Side-chain replacements in a nanobody against a DUF2147 protein

The target is a DUF2147 domain-containing protein from a Bacteroidales bacterium, possibly a single domain of it: MKLKCISRLLSAALTLVLALPYITYGQDLPENEILGFWVDERGETRSEFYRNEDGTFCAKVLWHVDPKKQDRINLVFIKGMHYNASDNTWTTSYMYSPDHRLTARGTLWIKDGVLYVKGRKFGISATRRFFRAE

The starting nanobody, numbered sequentially along its chain, is: QVQLQESGGGLVQAGGSLRLSCAASGNISSIAGMGWYRQAPGKEREFVAAIFRGGTTNYADSVKGRFTISRDNAKNTVYLQMNSLKPEDTAVYYCASMGGMYWGQGTQVTVSS

Predicted structure:
Amino acid sequence: MKLKCISRLLSAALTLVLALPYITYGQDLPENEILGFWVDERGETRSEFYRNEDGTFCAKVLWHVDPKKQDRINLVFIKGMHYNASDNTWTTSYMYSPDHRLTARGTLWIKDGVLYVKGRKFGISATRRFFRAE
Amino acid sequence: QVQLQESGGGLVQAGGSLRLSCAASGNISSIAGMGWYRQAPGKEREFVAAIFRGGTTNYADSVKGRFTISRDNAKNTVYLQMNSLKPEDTAVYYCASMGGMYWGQGTQVTVSS
């Protein structure tokens, strides 16, 4: 038996073993792209997007630039968000603005690694950009 | 770890220009976004401009068209080019990472009428 044959067989076996944990835990689903940490385009907040126990997506504030707004830390400002595979969006009826003390409808999408967050209330809408943080 | 140091502030007449620099100890290309805030006496600190890793920029409405943010990764430096300066632009200007990890000490900009 030649050394080259043994080496190639061992490399192939190791590659298969390393791949199995990812297969066992399922696919990298498109809906999970929103998960993780995001910073808004003004640098005012750092937020976590996560999946709740009920299967919906939520978001909470982890950090705020304004020392007078530290009561915002751990505020869950998005609740009950669902992924829509037909247009690759996330939507919610609960997106809370503590500055305005109002709840709006939210439509969210990711394009070129940028998270767009559109709030709509009373026929008026505004969109903000969020950038992935580590 | 990154440390930020502003420079380039000073006194300038209205209509003049200044360029602020923010030198980083470390590689600013690894930071997702960098920006500038300013604070005038008796006022709250306010957002001025940001630049993100992909080159996307954002500006406060009060400075759009007058200020330009840029970065030079080779020099580990972020710049704020400030044109058509007004007395309302008088403030201490702070360089910062977006999301609050790193802050500079600030540089004074004073715009006289």

All structures and effects on binding described here come from computation, not experiment.

The first design changes the binder's serine 30 to arginine in CDR1 and methionine 98 to phenylalanine in CDR3, and the modelled complex seems more tightly bound. Met98 lies against target Gly43, while the broader phenylalanine ring also reaches target Val39 and Trp63. Neither residue at position 30 makes a lasting contact. The added hydrophobic packing may explain the gain, though the replacements are not tested separately. Both enter the parent sequence, the base for subsequent designs.

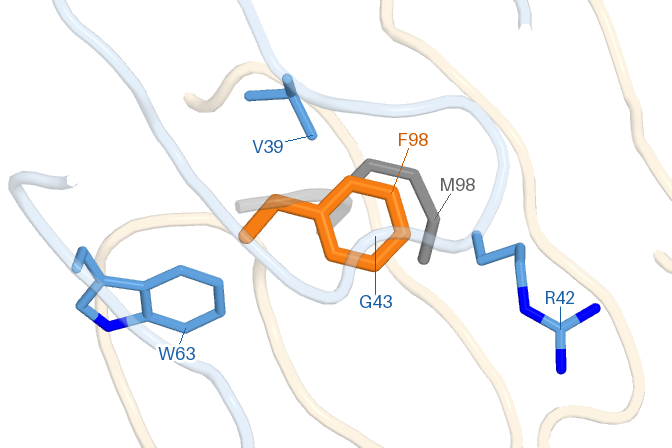
Methionine 98 to phenylalanine near target Val39, Gly43 and Trp63, with the old side chain gray, the new one orange and target residues blue. These views use one predicted model apiece and draw its polar contacts as dashes; only those that persist from model to model count as bonds in the text.

With threonine 56 to asparagine in CDR2, the binder may well bind more avidly, according to the prediction. Both side chains rest on target Phe131, and the backbone of neighboring binder Thr57 recovers a hydrogen bond to target Arg129 that the starting design had. Asparagine may let this stretch of the loop settle better against the target. It is carried forward.

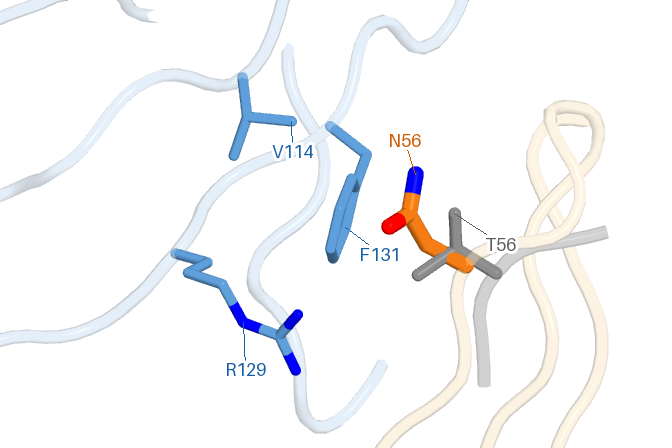
Threonine 56 to asparagine, with target Val114, Arg129 and Phe131.

After phenylalanine 52 to tyrosine in CDR2 and glycine 100 to phenylalanine in CDR3, predicted affinity is greatly reduced. Phe52 packs against target Val39, Glu41 and Phe131. Tyrosine gives up Val39 and hydrogen-bonds to the backbone of target Asp40 and Glu41. Phe100 meets target Glu134, but the backbone hydrogen bond from Gly100 to target Trp63 disappears, as does binder Phe98's contact with that tryptophan. Either replacement could be responsible, and neither is kept.

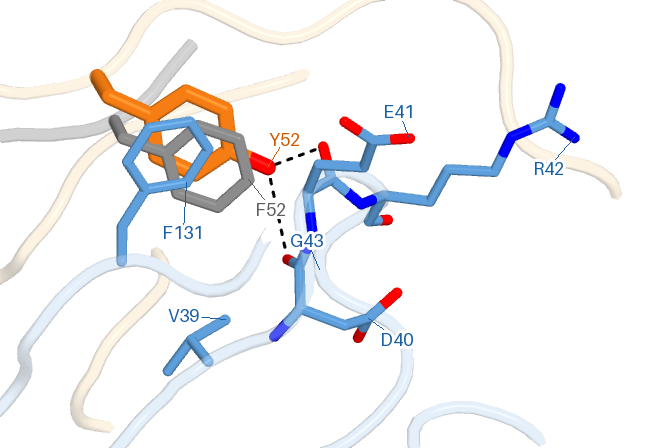
Phenylalanine 52 to tyrosine, with target Val39, Asp40, Glu41 and Phe131.

Changing alanine 32 to valine in CDR1 and phenylalanine 98 back to methionine is expected to make binding stronger. Ala32 touches target Val39 and Ala133, whereas the branched valine spans Val39 and Phe131, a good hydrophobic match. Met98 keeps only target Gly43. Meanwhile, binder Gly99 gains a backbone hydrogen bond to Gly43, binder Asn56 bonds to target Arg129, and binder Glu44 forms a salt bridge with target Lys68. The credit cannot be divided, but an aromatic ring at 98 is evidently not required. Both replacements join the parent sequence.

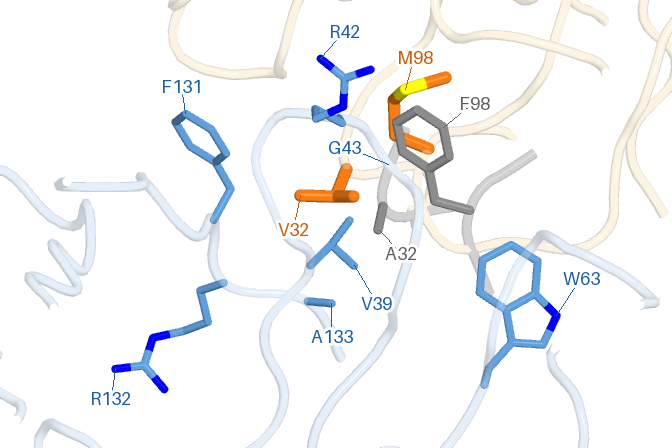
Alanine 32 to valine and phenylalanine 98 to methionine, with target Val39, Gly43, Trp63 and Phe131.

With arginine 30 to aspartate installed, the nanobody is predicted to be a roughly equivalent binder. In the current parent sequence, Arg30 forms a salt bridge with target Glu134, which aspartate only grazes. That even a charge reversal matters so little suggests the bridge contributes little, as is common for ion pairs exposed to water. Arg30 stays.

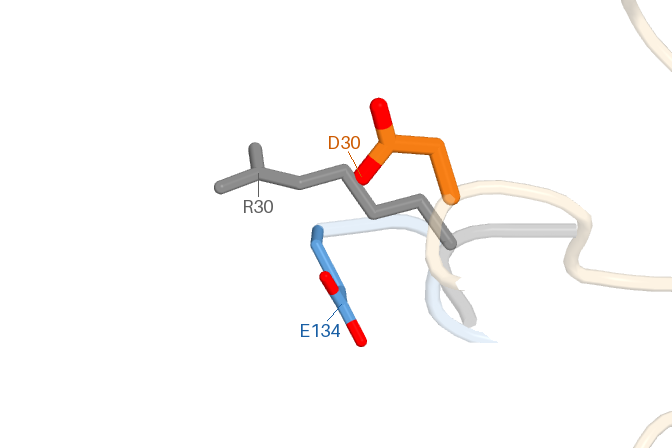
Arginine 30 to aspartate, with target Glu134.

Once phenylalanine 52 to tyrosine and glycine 100 to leucine are introduced, the computed interaction weakens sharply. In the parent sequence, Phe52 sits against target Glu41 and Phe131, and Gly100 just brushes target Trp63. The variant cannot be placed reliably on the target, so no new contacts explain the loss. Both replacements are dropped.

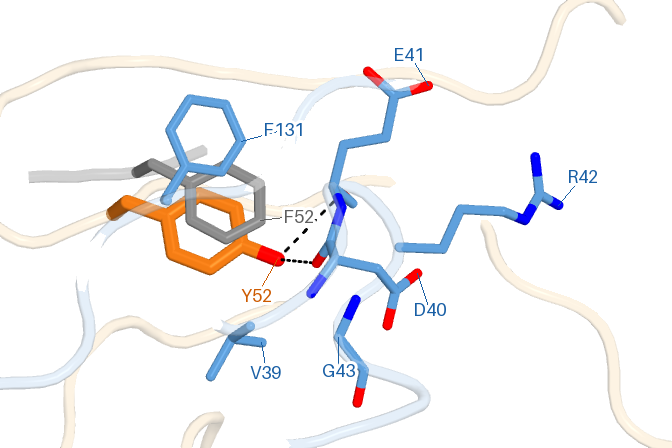
Phenylalanine 52 to tyrosine, with target Glu41, Phe131 and nearby residues.

With arginine 30 to lysine and phenylalanine 52 to leucine, the modelled complex seems far more loosely bound. Lys30 does not hold on to target Glu134, and Leu52 retains target Phe131 but loses Glu41. Binder Val32 also leaves target Val39, and binder Asn56 loses its bond to target Arg129. Since position 30 tolerates aspartate, the likelier cause is leucine, which is hydrophobic but lacks the ring's broad, flat face. The parent sequence stands.

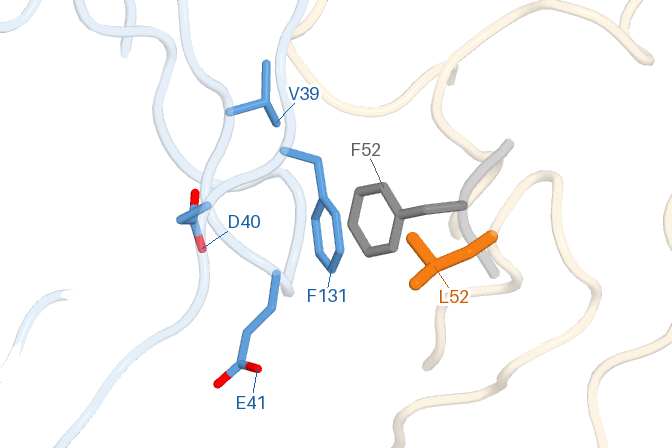
Phenylalanine 52 to leucine, with target Val39, Glu41 and Phe131.

With arginine 53 to lysine in CDR2, the binder is expected to bind much as before. Neither side chain engages the target consistently, and the positive charge is preserved. Arg53 is retained.

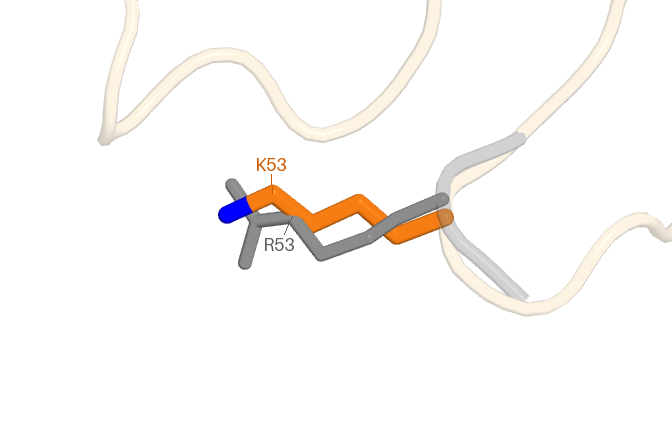
Arginine 53 to lysine, with no target residue near enough to draw.

Predicted affinity after phenylalanine 52 to tyrosine and asparagine 56 to tyrosine is much lower. Tyr52 keeps the packing against target Glu41 and Phe131 and adds hydrogen bonds to the backbone of target Asp40, Glu41 and Gly43. Tyr56 lies against target Val114 and Phe131 but forfeits asparagine's bond to Arg129. The new contacts do not account for the loss, though a hydroxyl buried at 52 might cost more in shed water than its bonds repay. Neither replacement is adopted.

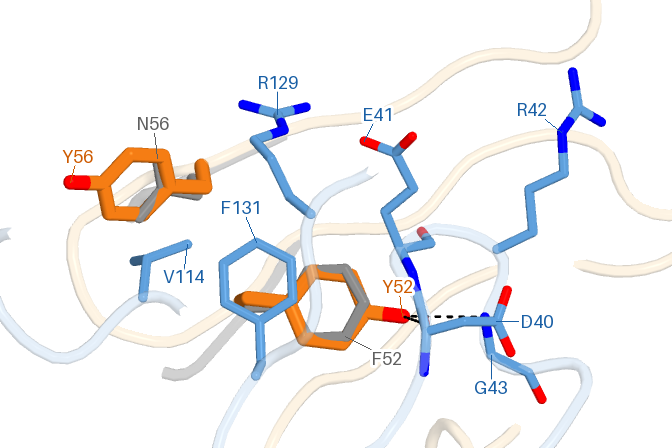
Phenylalanine 52 and asparagine 56 each to tyrosine, with target Asp40, Glu41, Gly43, Val114, Arg129 and Phe131.

There is reason to expect that glycine 99 to arginine in CDR3 makes binding far weaker. The backbone of Gly99 hydrogen-bonds to target Gly43 and Arg46. Arginine trades these bonds for a salt bridge with target Glu134, while binder Val32 loses target Phe131 and binder Glu44 loses its bridge to target Lys68. The close backbone approach probably depends on glycine's small size and flexibility, so Gly99 stays.

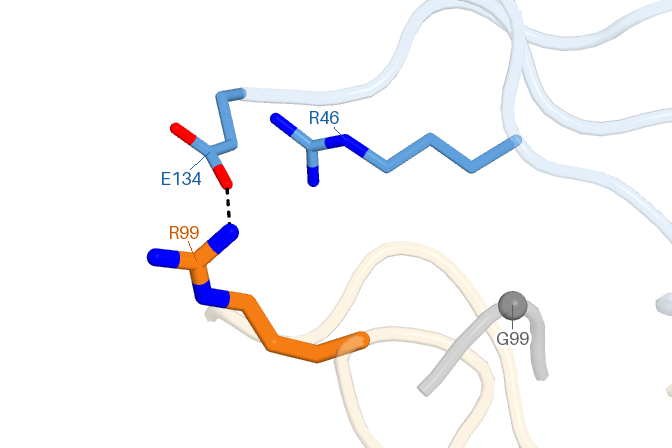
Glycine 99 to arginine, with target Arg46 and Glu134 and the parent binder overlaid on the new pose.

With phenylalanine 52 to asparagine installed, the nanobody is predicted to be a much inferior binder. Asn52 still touches target Phe131 but no longer Glu41, and nearby binder Asn56 loses both Arg129 and Phe131 on the target. Because this replacement is made alone, it is the clearest evidence that position 52 matters. A small polar amide apparently cannot fill the ring's space or keep CDR2 seated. Phe52 remains.

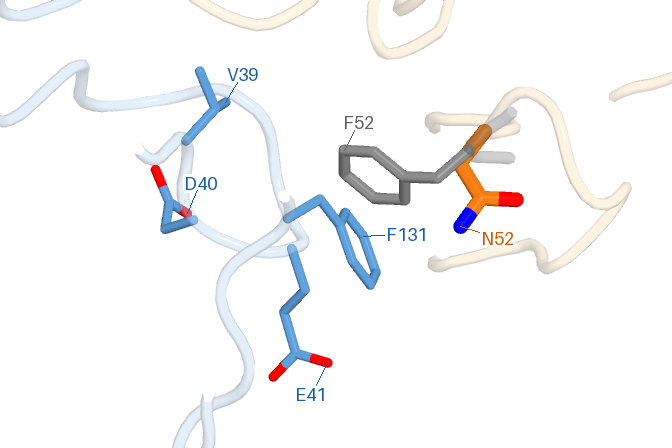
Phenylalanine 52 to asparagine, with target Val39, Glu41 and Phe131.

Once phenylalanine 52 to tyrosine and glycine 99 to glutamine are introduced, the modelled interaction becomes far weaker. The pair alters both the ring that meets target Glu41 and Phe131 and the glycine that bonds to target Gly43 and Arg46. No dependable binding arrangement emerges, leaving their separate effects unknown. Neither is carried forward.

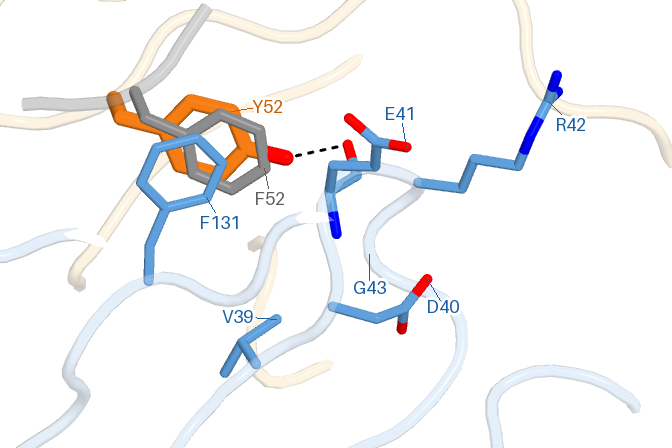
Phenylalanine 52 to tyrosine, with target Glu41, Gly43 and Phe131.

With asparagine 58 to histidine in CDR2 and glycine 99 to serine, the predicted complex seems much more loosely bound. Asn58 rests against target Glu41 and hydrogen-bonds to its backbone, a fit that a bulkier ring might spoil. Even serine could crowd the approach of position 99 to target Gly43. The variant's placement is too uncertain to check either idea, and the parent sequence is unchanged.

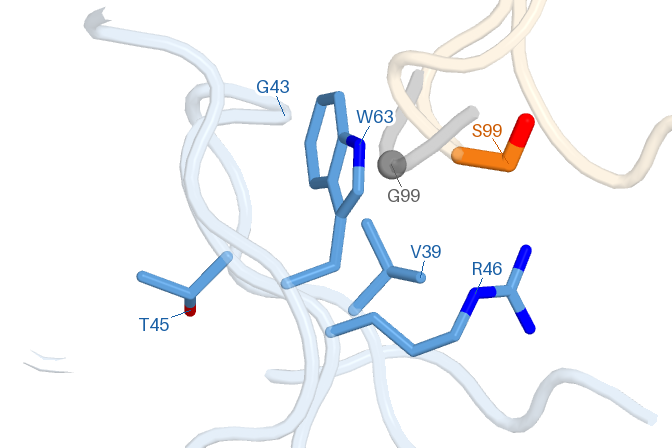
Glycine 99 to serine, overlaid on the parent pose, with target Gly43, Thr45 and Arg46.

With alanine 50 to glutamate and phenylalanine 52 to isoleucine, both in CDR2, the binder is expected to bind far less avidly. Ala50 is in marginal contact with target Glu41, so glutamate could bring like charges together, while isoleucine removes the ring beside target Phe131. These explanations are tentative, since the model finds no trustworthy position for the binder. Both replacements are set aside.

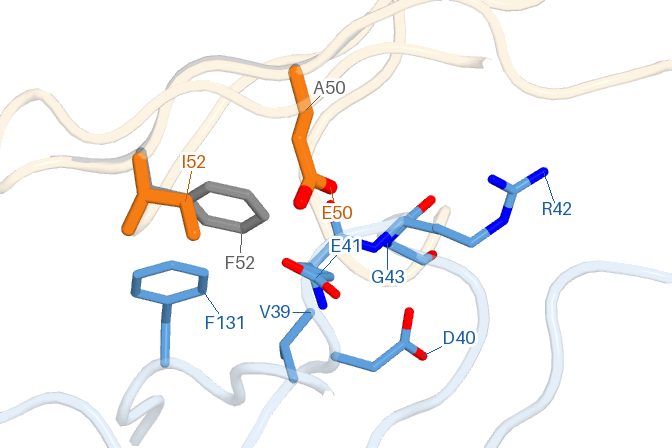
Alanine 50 to glutamate and phenylalanine 52 to isoleucine, overlaid on the parent pose, with target Val39, Glu41 and Phe131.

Predicted affinity after threonine 57 to lysine in CDR2 is essentially unchanged. Both residues hydrogen-bond to target Arg129 through their backbone, which probably explains why the side chain matters little. Thr57 stays.

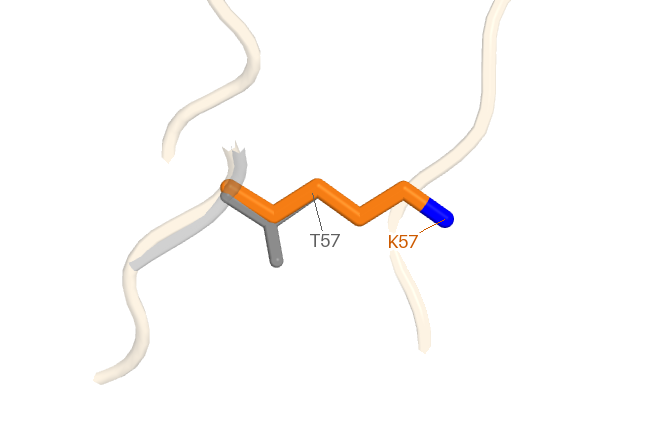
Threonine 57 to lysine, with no target residue close enough to be shown.

The best design combines serine 30 to arginine, alanine 32 to valine and threonine 56 to asparagine. Its interface is modelled with confidence, and it is predicted to bind far better than the starting nanobody: QVQLQESGGGLVQAGGSLRLSCAASGNISRIVGMGWYRQAPGKEREFVAAIFRGGNTNYADSVKGRFTISRDNAKNTVYLQMNSLKPEDTAVYYCASMGGMYWGQGTQVTVSS

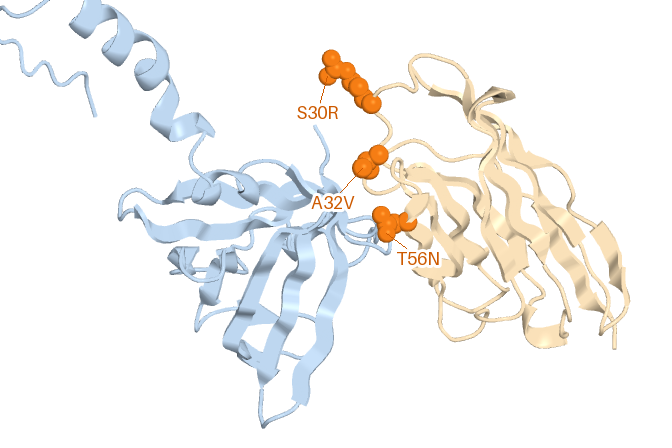
The whole final complex, with the target pale blue, the binder pale orange and side chains that differ from the start as orange spheres.

The predictions favor a binder that covers target Val39 and Phe131 with hydrophobic side chains and hydrogen-bonds to the backbone of the target's Glu41 to Gly43 loop. In the binder, that means phenylalanine at 52, valine at 32 and glycine at 99, with asparagine at 56 reaching target Arg129. Binder Asn58 and framework Tyr37 also bond to that loop, Met98 packs against it, and framework Phe47 and Trp103 rest on target Arg42 and Val65, although none of these is tested alone. Binder positions 30, 53 and 57 accept the single replacements tried, and salt bridges to target Glu134 appear to offer little.

The predictions argue most firmly against asparagine at binder position 52 and arginine at 99. Every other replacement at those positions, including tyrosine at 52, also accompanies a large predicted loss, as do bulky residues at 100 and glutamate at 50, but always alongside a second change.